Mutating a nanobody against a YCII-related protein

An arginine on one of the target's helices stands out in a largely hydrophobic site, hydrogen bonding to both the backbone and the side chain of a binder asparagine. The target is a YCII-related domain-containing protein from Edaphobacter sp. 4G125, and the binder is a 116-residue nanobody. All structures and outcomes here come from computer modelling and interface scoring, with nothing measured in the laboratory.

Target sequence: MFFFLKLIPPRSSFAADMNPQERDLMQQHVVHIRSYFESGSVLAFGPVLAPEGSFGMAILNVPDLSAAQNILETDPSVVAGLNRFEIYPMHLGGAQGARESS

Starting nanobody: EVKLVESGGGLVQPGGSLRLSCAASGSTSSLYLMGWYRQTPGKQRDLVADITTAGITKYGDSVKGRFTISRDNTKNTVYLQMNSLKPEDTAVYYCYGLGDWLLNYWGQGTQVTVSS

Structure prediction before any mutation:
Amino acid sequence: MFFFLKLIPPRSSFAADMNPQERDLMQQHVVHIRSYFESGSVLAFGPVLAPEGSFGMAILNVPDLSAAQNILETDPSVVAGLNRFEIYPMHLGGAQGARESS
Amino acid sequence: EVKLVESGGGLVQPGGSLRLSCAASGSTSSLYLMGWYRQTPGKQRDLVADITTAGITKYGDSVKGRFTISRDNTKNTVYLQMNSLKPEDTAVYYCYGLGDWLLNYWGQGTQVTVSS
């Protein structure tokens, strides 16, 4: 099944003003999510550049909603109460290789 | 691990110009946002300018019209052209980047001093 993930930082300025404890949690978060990307449970990810503040997104391919929730509920940044998340089931209508424009 | 390396700081007279460069290197994700903050002793870091991979820019109010940010996505390098420099621009300038998982990265800083 496919799921859309939104990772929500604690404040709009978070990327610019993380304190040392918050940055440590974000390093643990990166390790946590990277393992799922390497195993194929995360198909795509990246920041969304919203005017009110950037947030994280990912596309998950996991067996069910419980598997999707477990990925985020065991994320050190979520466990510590730093980041929140939203998960929505989705249909993947298609995907192509990424193109970057300069 | 991403590493940010700044260059181009120095001493300049009021009204002069400097160009800062910052190169990102490492085996990790691309930096979707790169830019510059500056800090004077005893104060918090203030945004100078930033730029996205798409070329969307943001400037601090005190530098708008005098400073220009640009980036070369193929080299993961950001540039800051600083014109019409004033004594108030004296600060340590830090390169800043934001990675794919919202993890931030900072350079070690380069001193810019504007004085006659």
């Amino acid at each position: 099944m496919f799921f859309f993930l939104k990772l929500i930082p604690p404040r709009s300025s978070f990327a610019a003003d993380m304190n040392p404890q918050e940055r440590d949690l974000m390093q643990q978060h990166v390790v946590h999510i990277r393992s799922y990307f390497e195993s194929g449970s995360v198909l795509a990810f990246g920041p969304v550049l919203a005017p009110e503040g950037s947030f994280g997104m990912a596309i998950l391919n996991v067996p069910d909603l419980s598997a999707a929730q477990n990925i985020l509920e065991t994320d050190p940044s979520v466990v510590a109460g730093l980041n929140r998340f939203e998960i929505y089931p989705m249909h993947l209508g298609g995907a192509q290789g990424a193109r970057e424009s300069s | 691990e991403v590493k940010l390396v700044e260059s181009g700081g120095g001493l300049v007279q009021p009204g002069g110009s400097l160009r800062l460069s910052c190169a990102a290197s490492g085996s990790t994700s691309s930096l979707y946002l790169m830019g510059w903050y500056r800090q004077t002793p005893g104060k918090q870091r203030d945004l100078v300018a930033d730029i996205t991979t798409a070329g969307i820019t943001k400037y601090g109010d005190s530098v708008k019209g005098r400073f220009t940010i640009s980036r070369d996505n193929t080299k993961n390098t950001v540039y800051l052209q600083m014109n019409s420099l004033k004594p108030e621009d004296t600060a340590v300038y830090y390169c800043y980047g934001l990675g794919d998982w919202l993890l931030n990265y900072w350079g070690q800083g380069t001193q810019v001093t504007v004085s006659s």

Numbering is sequential along each chain and follows no antibody scheme. The nanobody's CDR3 loop supplies most of the starting interface. Each mutant is made from, and compared with, the template, meaning the best design so far.

What does L102I, in CDR3, do?

Prediction: The score is about the same, and leucine stays. Leu102 lies against the target's Pro47, Ser54 and Phe55. Isoleucine, which branches nearer the backbone, keeps Ser54 but trades the others for Pro9, Phe14 and Met26, while binder Asp100 leaves target Phe45. The gains and losses appear to cancel.

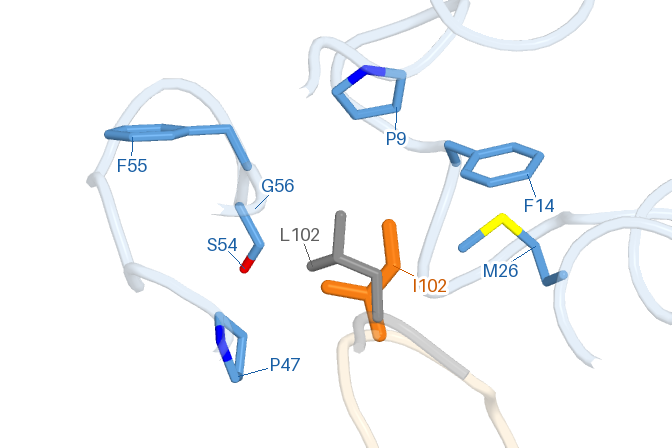
L102I is shown with the old side chain gray, the new one orange, and target residues including Phe14, Met26 and Pro47 blue. In every panel, a dashed line is a polar contact in that particular model; a bond that most other predictions lack is treated as absent in the text.

How does T28I, in CDR1, fare?

Prediction: Predicted affinity is essentially unchanged, so the template stands. Neither threonine nor isoleucine makes lasting contact with the target, which apparently leaves the added hydrophobic surface unused.

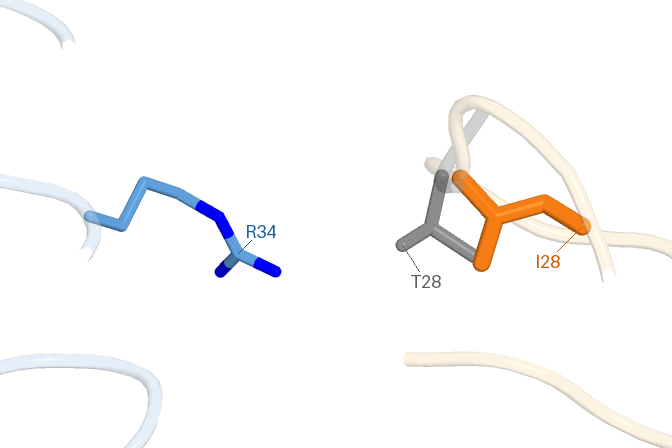
T28I is shown with target Arg34.

What follows from Y96F, at the start of CDR3?

Prediction: Predicted affinity increases, and this mutant becomes the template. The ring still rests on target Ala15 and Ala16, but without its hydroxyl it cannot hydrogen bond to the Ala15 backbone. Binder Leu103 also loses target Met26. These losses do not explain the gain, though they suggest that the bond is dispensable.

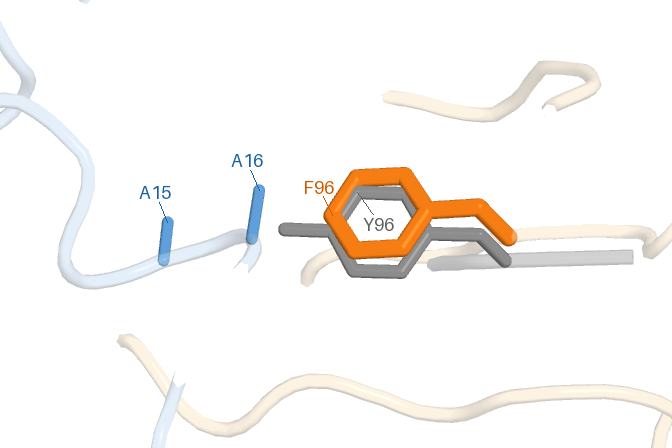
Y96F is shown with target Ala15 and Ala16.

What if CDR3 takes L102K and L103V together?

Prediction: The mutant is far inferior by the score and is dropped. In the template, Leu102 meets target Pro47, Phe55 and Gly56, and Leu103 meets target Arg23 and Gln27. The mutant cannot be placed reliably, so its contacts are unknown. Burying a charge among nonpolar groups is a likely cost, but the shorter valine may also matter.

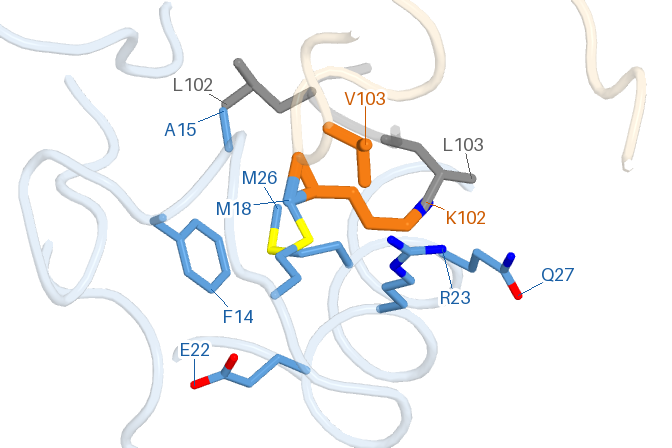
L102K and L103V are shown with target residues including Phe14, Arg23, Met26 and Gln27.

How do L102F and Y105G, both in CDR3, compare with the template?

Prediction: Predicted affinity decreases sharply, and neither is kept. A ring replaces the leucine beside target Pro47 and Phe55, while binder Tyr105, which grazes target Arg23, loses its side chain. No dependable complex emerges. Glycine may loosen the loop, although this pair cannot separate the two effects.

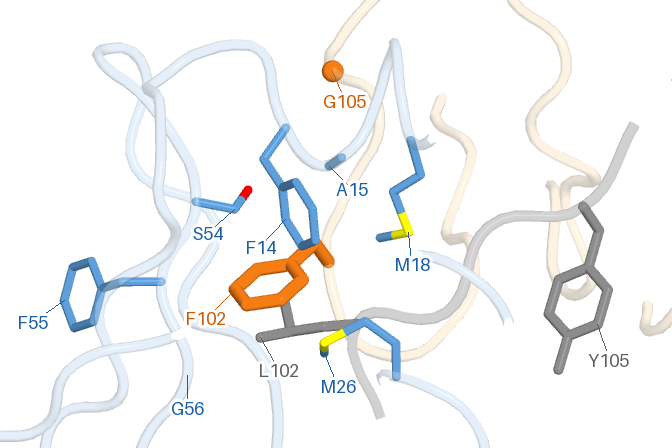
L102F and Y105G are shown with target residues including Phe14, Met18 and Phe55.

What comes of pairing T52L in CDR2 with L98H in CDR3?

Prediction: By the score the pair is greatly inferior, leaving the template as it is. Binder Thr52 normally touches target Leu49, and binder Leu98 touches target Ala15, but the mutant's position on the target is uncertain. Polar histidine may suit the alanine poorly, or the larger residue at 52 may crowd its neighbour.

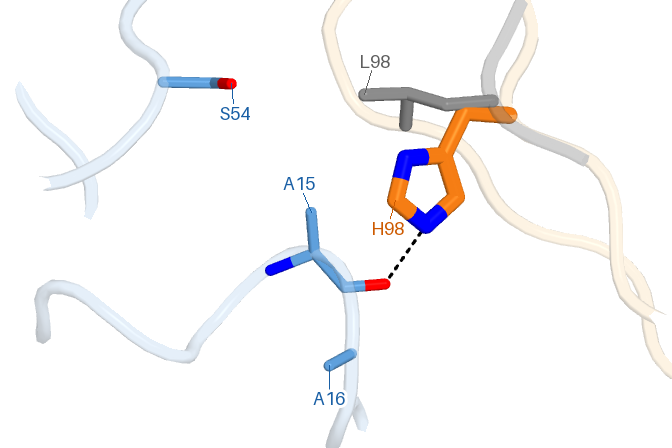
L98H is shown with target Ala15, Ala16 and Ser54.

What does L102F do alone?

Prediction: Predicted affinity holds level, so leucine remains. Phenylalanine keeps target Pro47 and Phe55, gives up Gly56, and adds Pro9, Phe14, Met26 and Ser54. This hydrophobic pocket seems to have room for a ring, though wider contact brings no clear gain. That points to Y105G, alone or in combination, as the source of the earlier pair's loss.

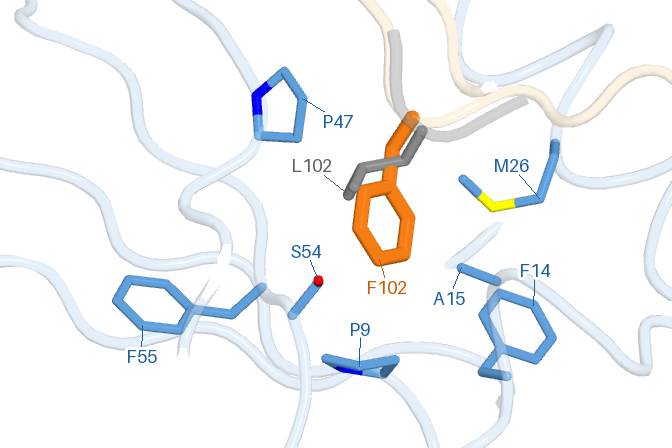
L102F is shown with target residues including Pro9, Phe14, Met26 and Phe55.

Where do the CDR3 mutations F96I and D100M lead?

Prediction: There is a large decrease in predicted affinity, and both are discarded. The template's Phe96 covers target Ala15 and Ala16, and its Asp100 skims target Phe45, Gly46 and Pro47. With no trustworthy model of the mutant complex, the cause could be the missing ring, the replaced aspartate or both.

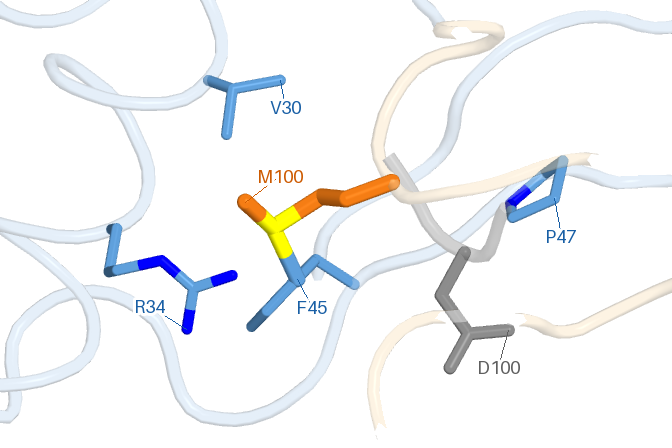
D100M is shown with target Val30, Arg34, Phe45 and Pro47.

What happens with W101L and N104L, also in CDR3?

Prediction: This mutant scores as far inferior and is set aside. Binder Trp101 spreads across target Val30, Ile33 and Phe45. Binder Asn104 touches target Met18 and hydrogen bonds to Arg23 and the Ala15 backbone. The mutant finds no convincing fit, plausibly because leucine offers neither a broad ring nor a polar side chain, but neither mutation is tested alone.

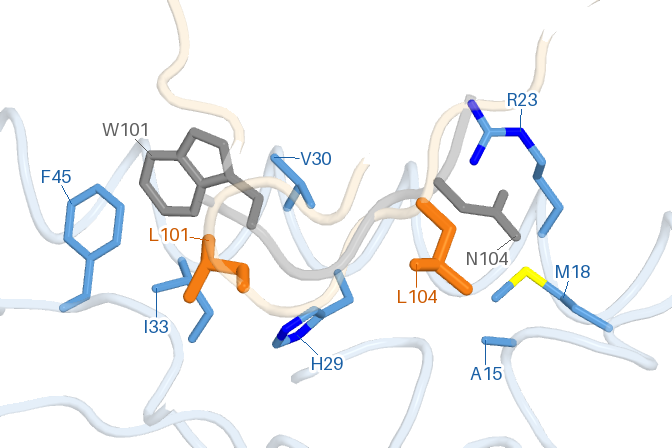
W101L and N104L are shown with target residues including Ala15, Arg23, Ile33 and Phe45.

How does the template respond to D100F in CDR3?

Prediction: Predicted affinity decreases steeply, so aspartate stays. Asp100 only brushes the target strand from Phe45 to Pro47, yet with phenylalanine the nanobody has no well-defined placement. Such light contacts do not explain the loss. A small or charged residue may be needed to shape the loop.

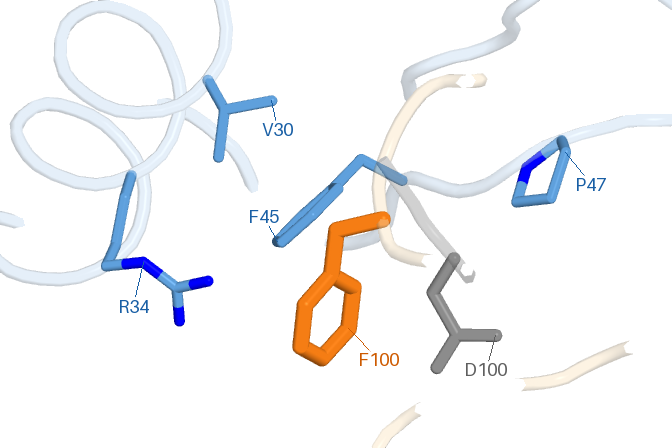
D100F is shown with target Val30, Arg34, Phe45 and Pro47.

What is the effect of Y32T in CDR1?

Prediction: The mutant is superior by the score and takes over as the template. Threonine touches target Pro47 as tyrosine does, and binder Leu103 regains target Met26. The smaller side chain perhaps lets CDR3 settle more closely against the target helix.

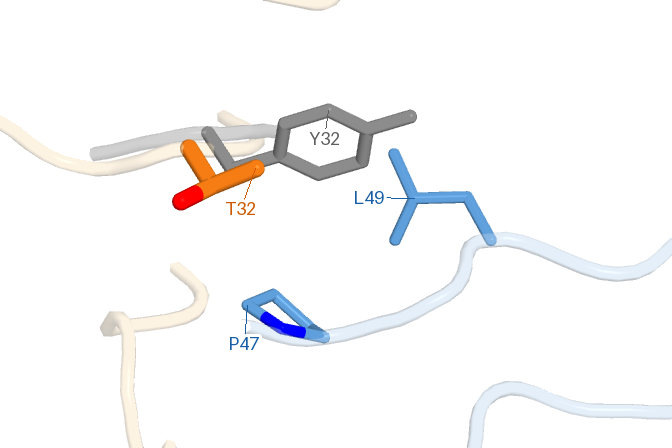
Y32T is shown with target Pro47 and Leu49.

What if L102F is combined with Y105W in CDR3?

Prediction: Predicted affinity increases, and both mutations enter the template. Phe102 retains target Pro47, Ser54 and Phe55, loses Gly56, and gains Phe14, Ala15, Met18 and Met26. Trp105 lies against target Arg23, which tyrosine hardly reaches, and a broad aromatic ring is generally a good partner for arginine. Binder Leu98 also gains target Pro47, while binder Asp100 loses target Phe45. L102F alone is neutral on an earlier template, which hints at a role for tryptophan, but the credit belongs to the pair.

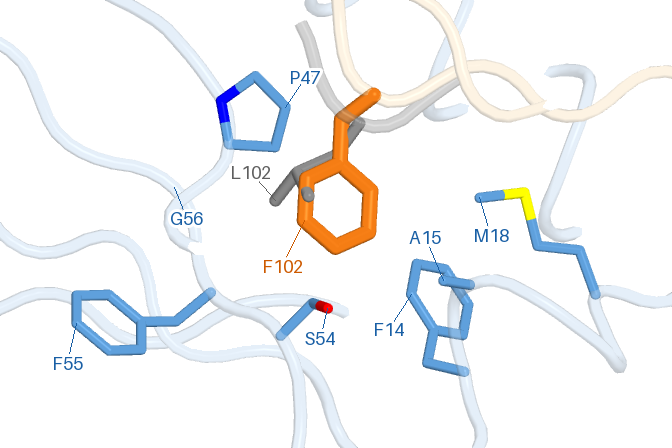
L102F is shown with target residues including Phe14, Ala15, Met18 and Pro47.

What does T53I bring to CDR2?

Prediction: The score hardly moves, and the mutation is not adopted. Neither side chain engages the target steadily, so isoleucine seems to have nothing to bury itself against.

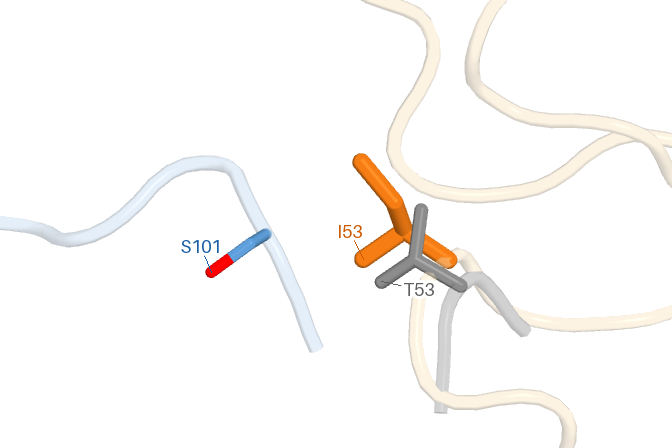
T53I is shown with target Ser101.

How does S30G, in CDR1, turn out?

Prediction: Mutant and template are comparable by the score, and serine is retained. Its faint contact with target Glu100 disappears. Binder Leu98 and Trp105 also part from target Pro47 and Arg23, respectively, which suggests that neither contact is decisive.

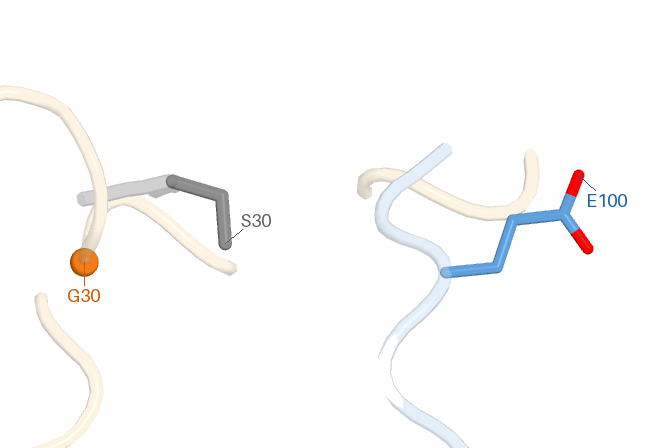
S30G is shown with target Glu100.

What results from G99K in CDR3?

Prediction: Predicted affinity decreases greatly, and the template keeps glycine. Gly99 sits just within reach of target Pro47, whereas the lysine mutant yields no reliable arrangement. A long, charged side chain may disturb this part of the loop.

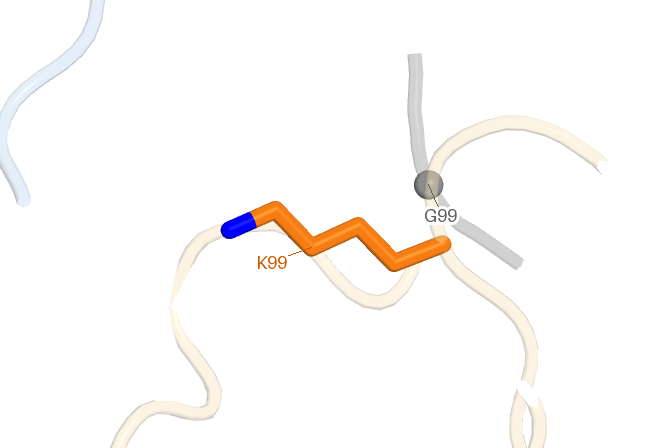
G99K is shown with no target residue near enough to draw.

What do F96Y and G99S do together in CDR3?

Prediction: The pair is superior by the score and is carried forward. Tyr96 restores the hydrogen bond to the target's Ala15 backbone while still resting on Ala15 and Ala16. Ser99, like glycine, only grazes target Pro47. Binder Leu33 and Thr52 lose target Leu49, and binder Leu98 loses Pro47. The restored bond is a tempting explanation, but removing it raises predicted affinity in the starting design. Serine or the changed surroundings may be responsible, and the contacts do not settle the matter.

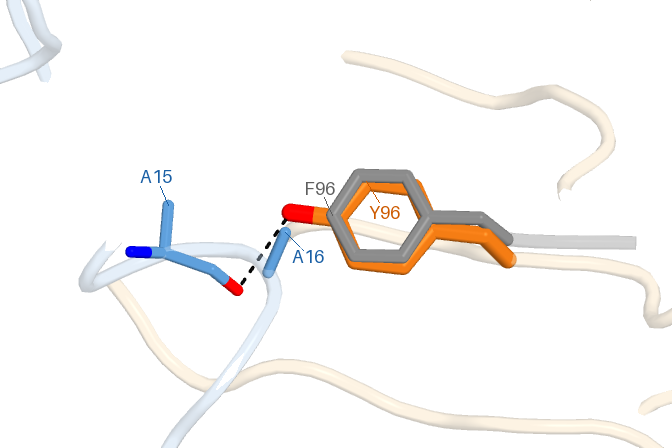
F96Y is shown with target Ala15 and Ala16.

This last mutant is the best overall. It carries Y32T, G99S, L102F and Y105W, with position 96 back at tyrosine. It is far superior to the start by the score, although its predicted interface is only moderately confident.

Final nanobody: EVKLVESGGGLVQPGGSLRLSCAASGSTSSLTLMGWYRQTPGKQRDLVADITTAGITKYGDSVKGRFTISRDNTKNTVYLQMNSLKPEDTAVYYCYGLSDWFLNWWGQGTQVTVSS

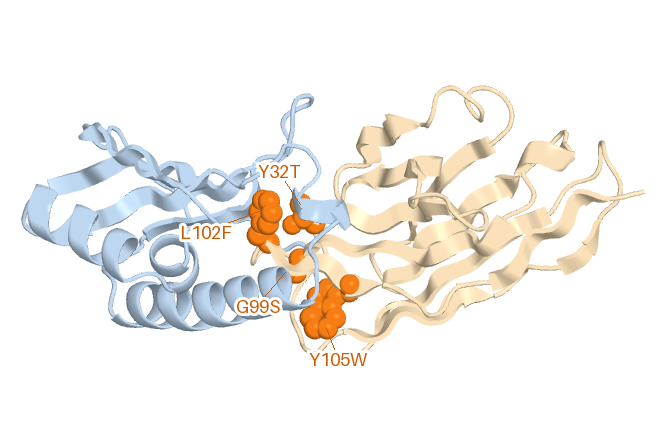
The final complex is shown with the target pale blue, the binder pale orange, and side chains that differ from the start as orange spheres.

For this target, the predictions favor a CDR3 that combines broad hydrophobic contact with a polar anchor. Binder Trp101 covers target Val30, Ile33, Arg34 and Phe45, and binder Leu103 lies along target Met26, Gln27 and Val30. Between them, position 102 accepts leucine, isoleucine or phenylalanine, and the best design pairs Phe102 with Trp105. Binder Asn104 supplies the anchor, bonding to target Arg23 and the Ala15 backbone. An aromatic ring at 96, with or without a hydroxyl, suits target Ala15 and Ala16, and the nanobody's framework Tyr37 and Trp106 also meet Ala16.

Around this core, the predictions favor modest side chains on the binder: threonine at 32, glycine or serine at 99, and aspartate at 100. They disfavor lysine at 99 and phenylalanine at 100, even though those positions make little contact. Charge at 102, glycine at 105, histidine at 98, and loss of Trp101, Asn104 or the ring at 96 also look risky, but that evidence comes only from paired mutations. The changes tried at the peripheral positions 28, 30 and 53 offer no predicted benefit.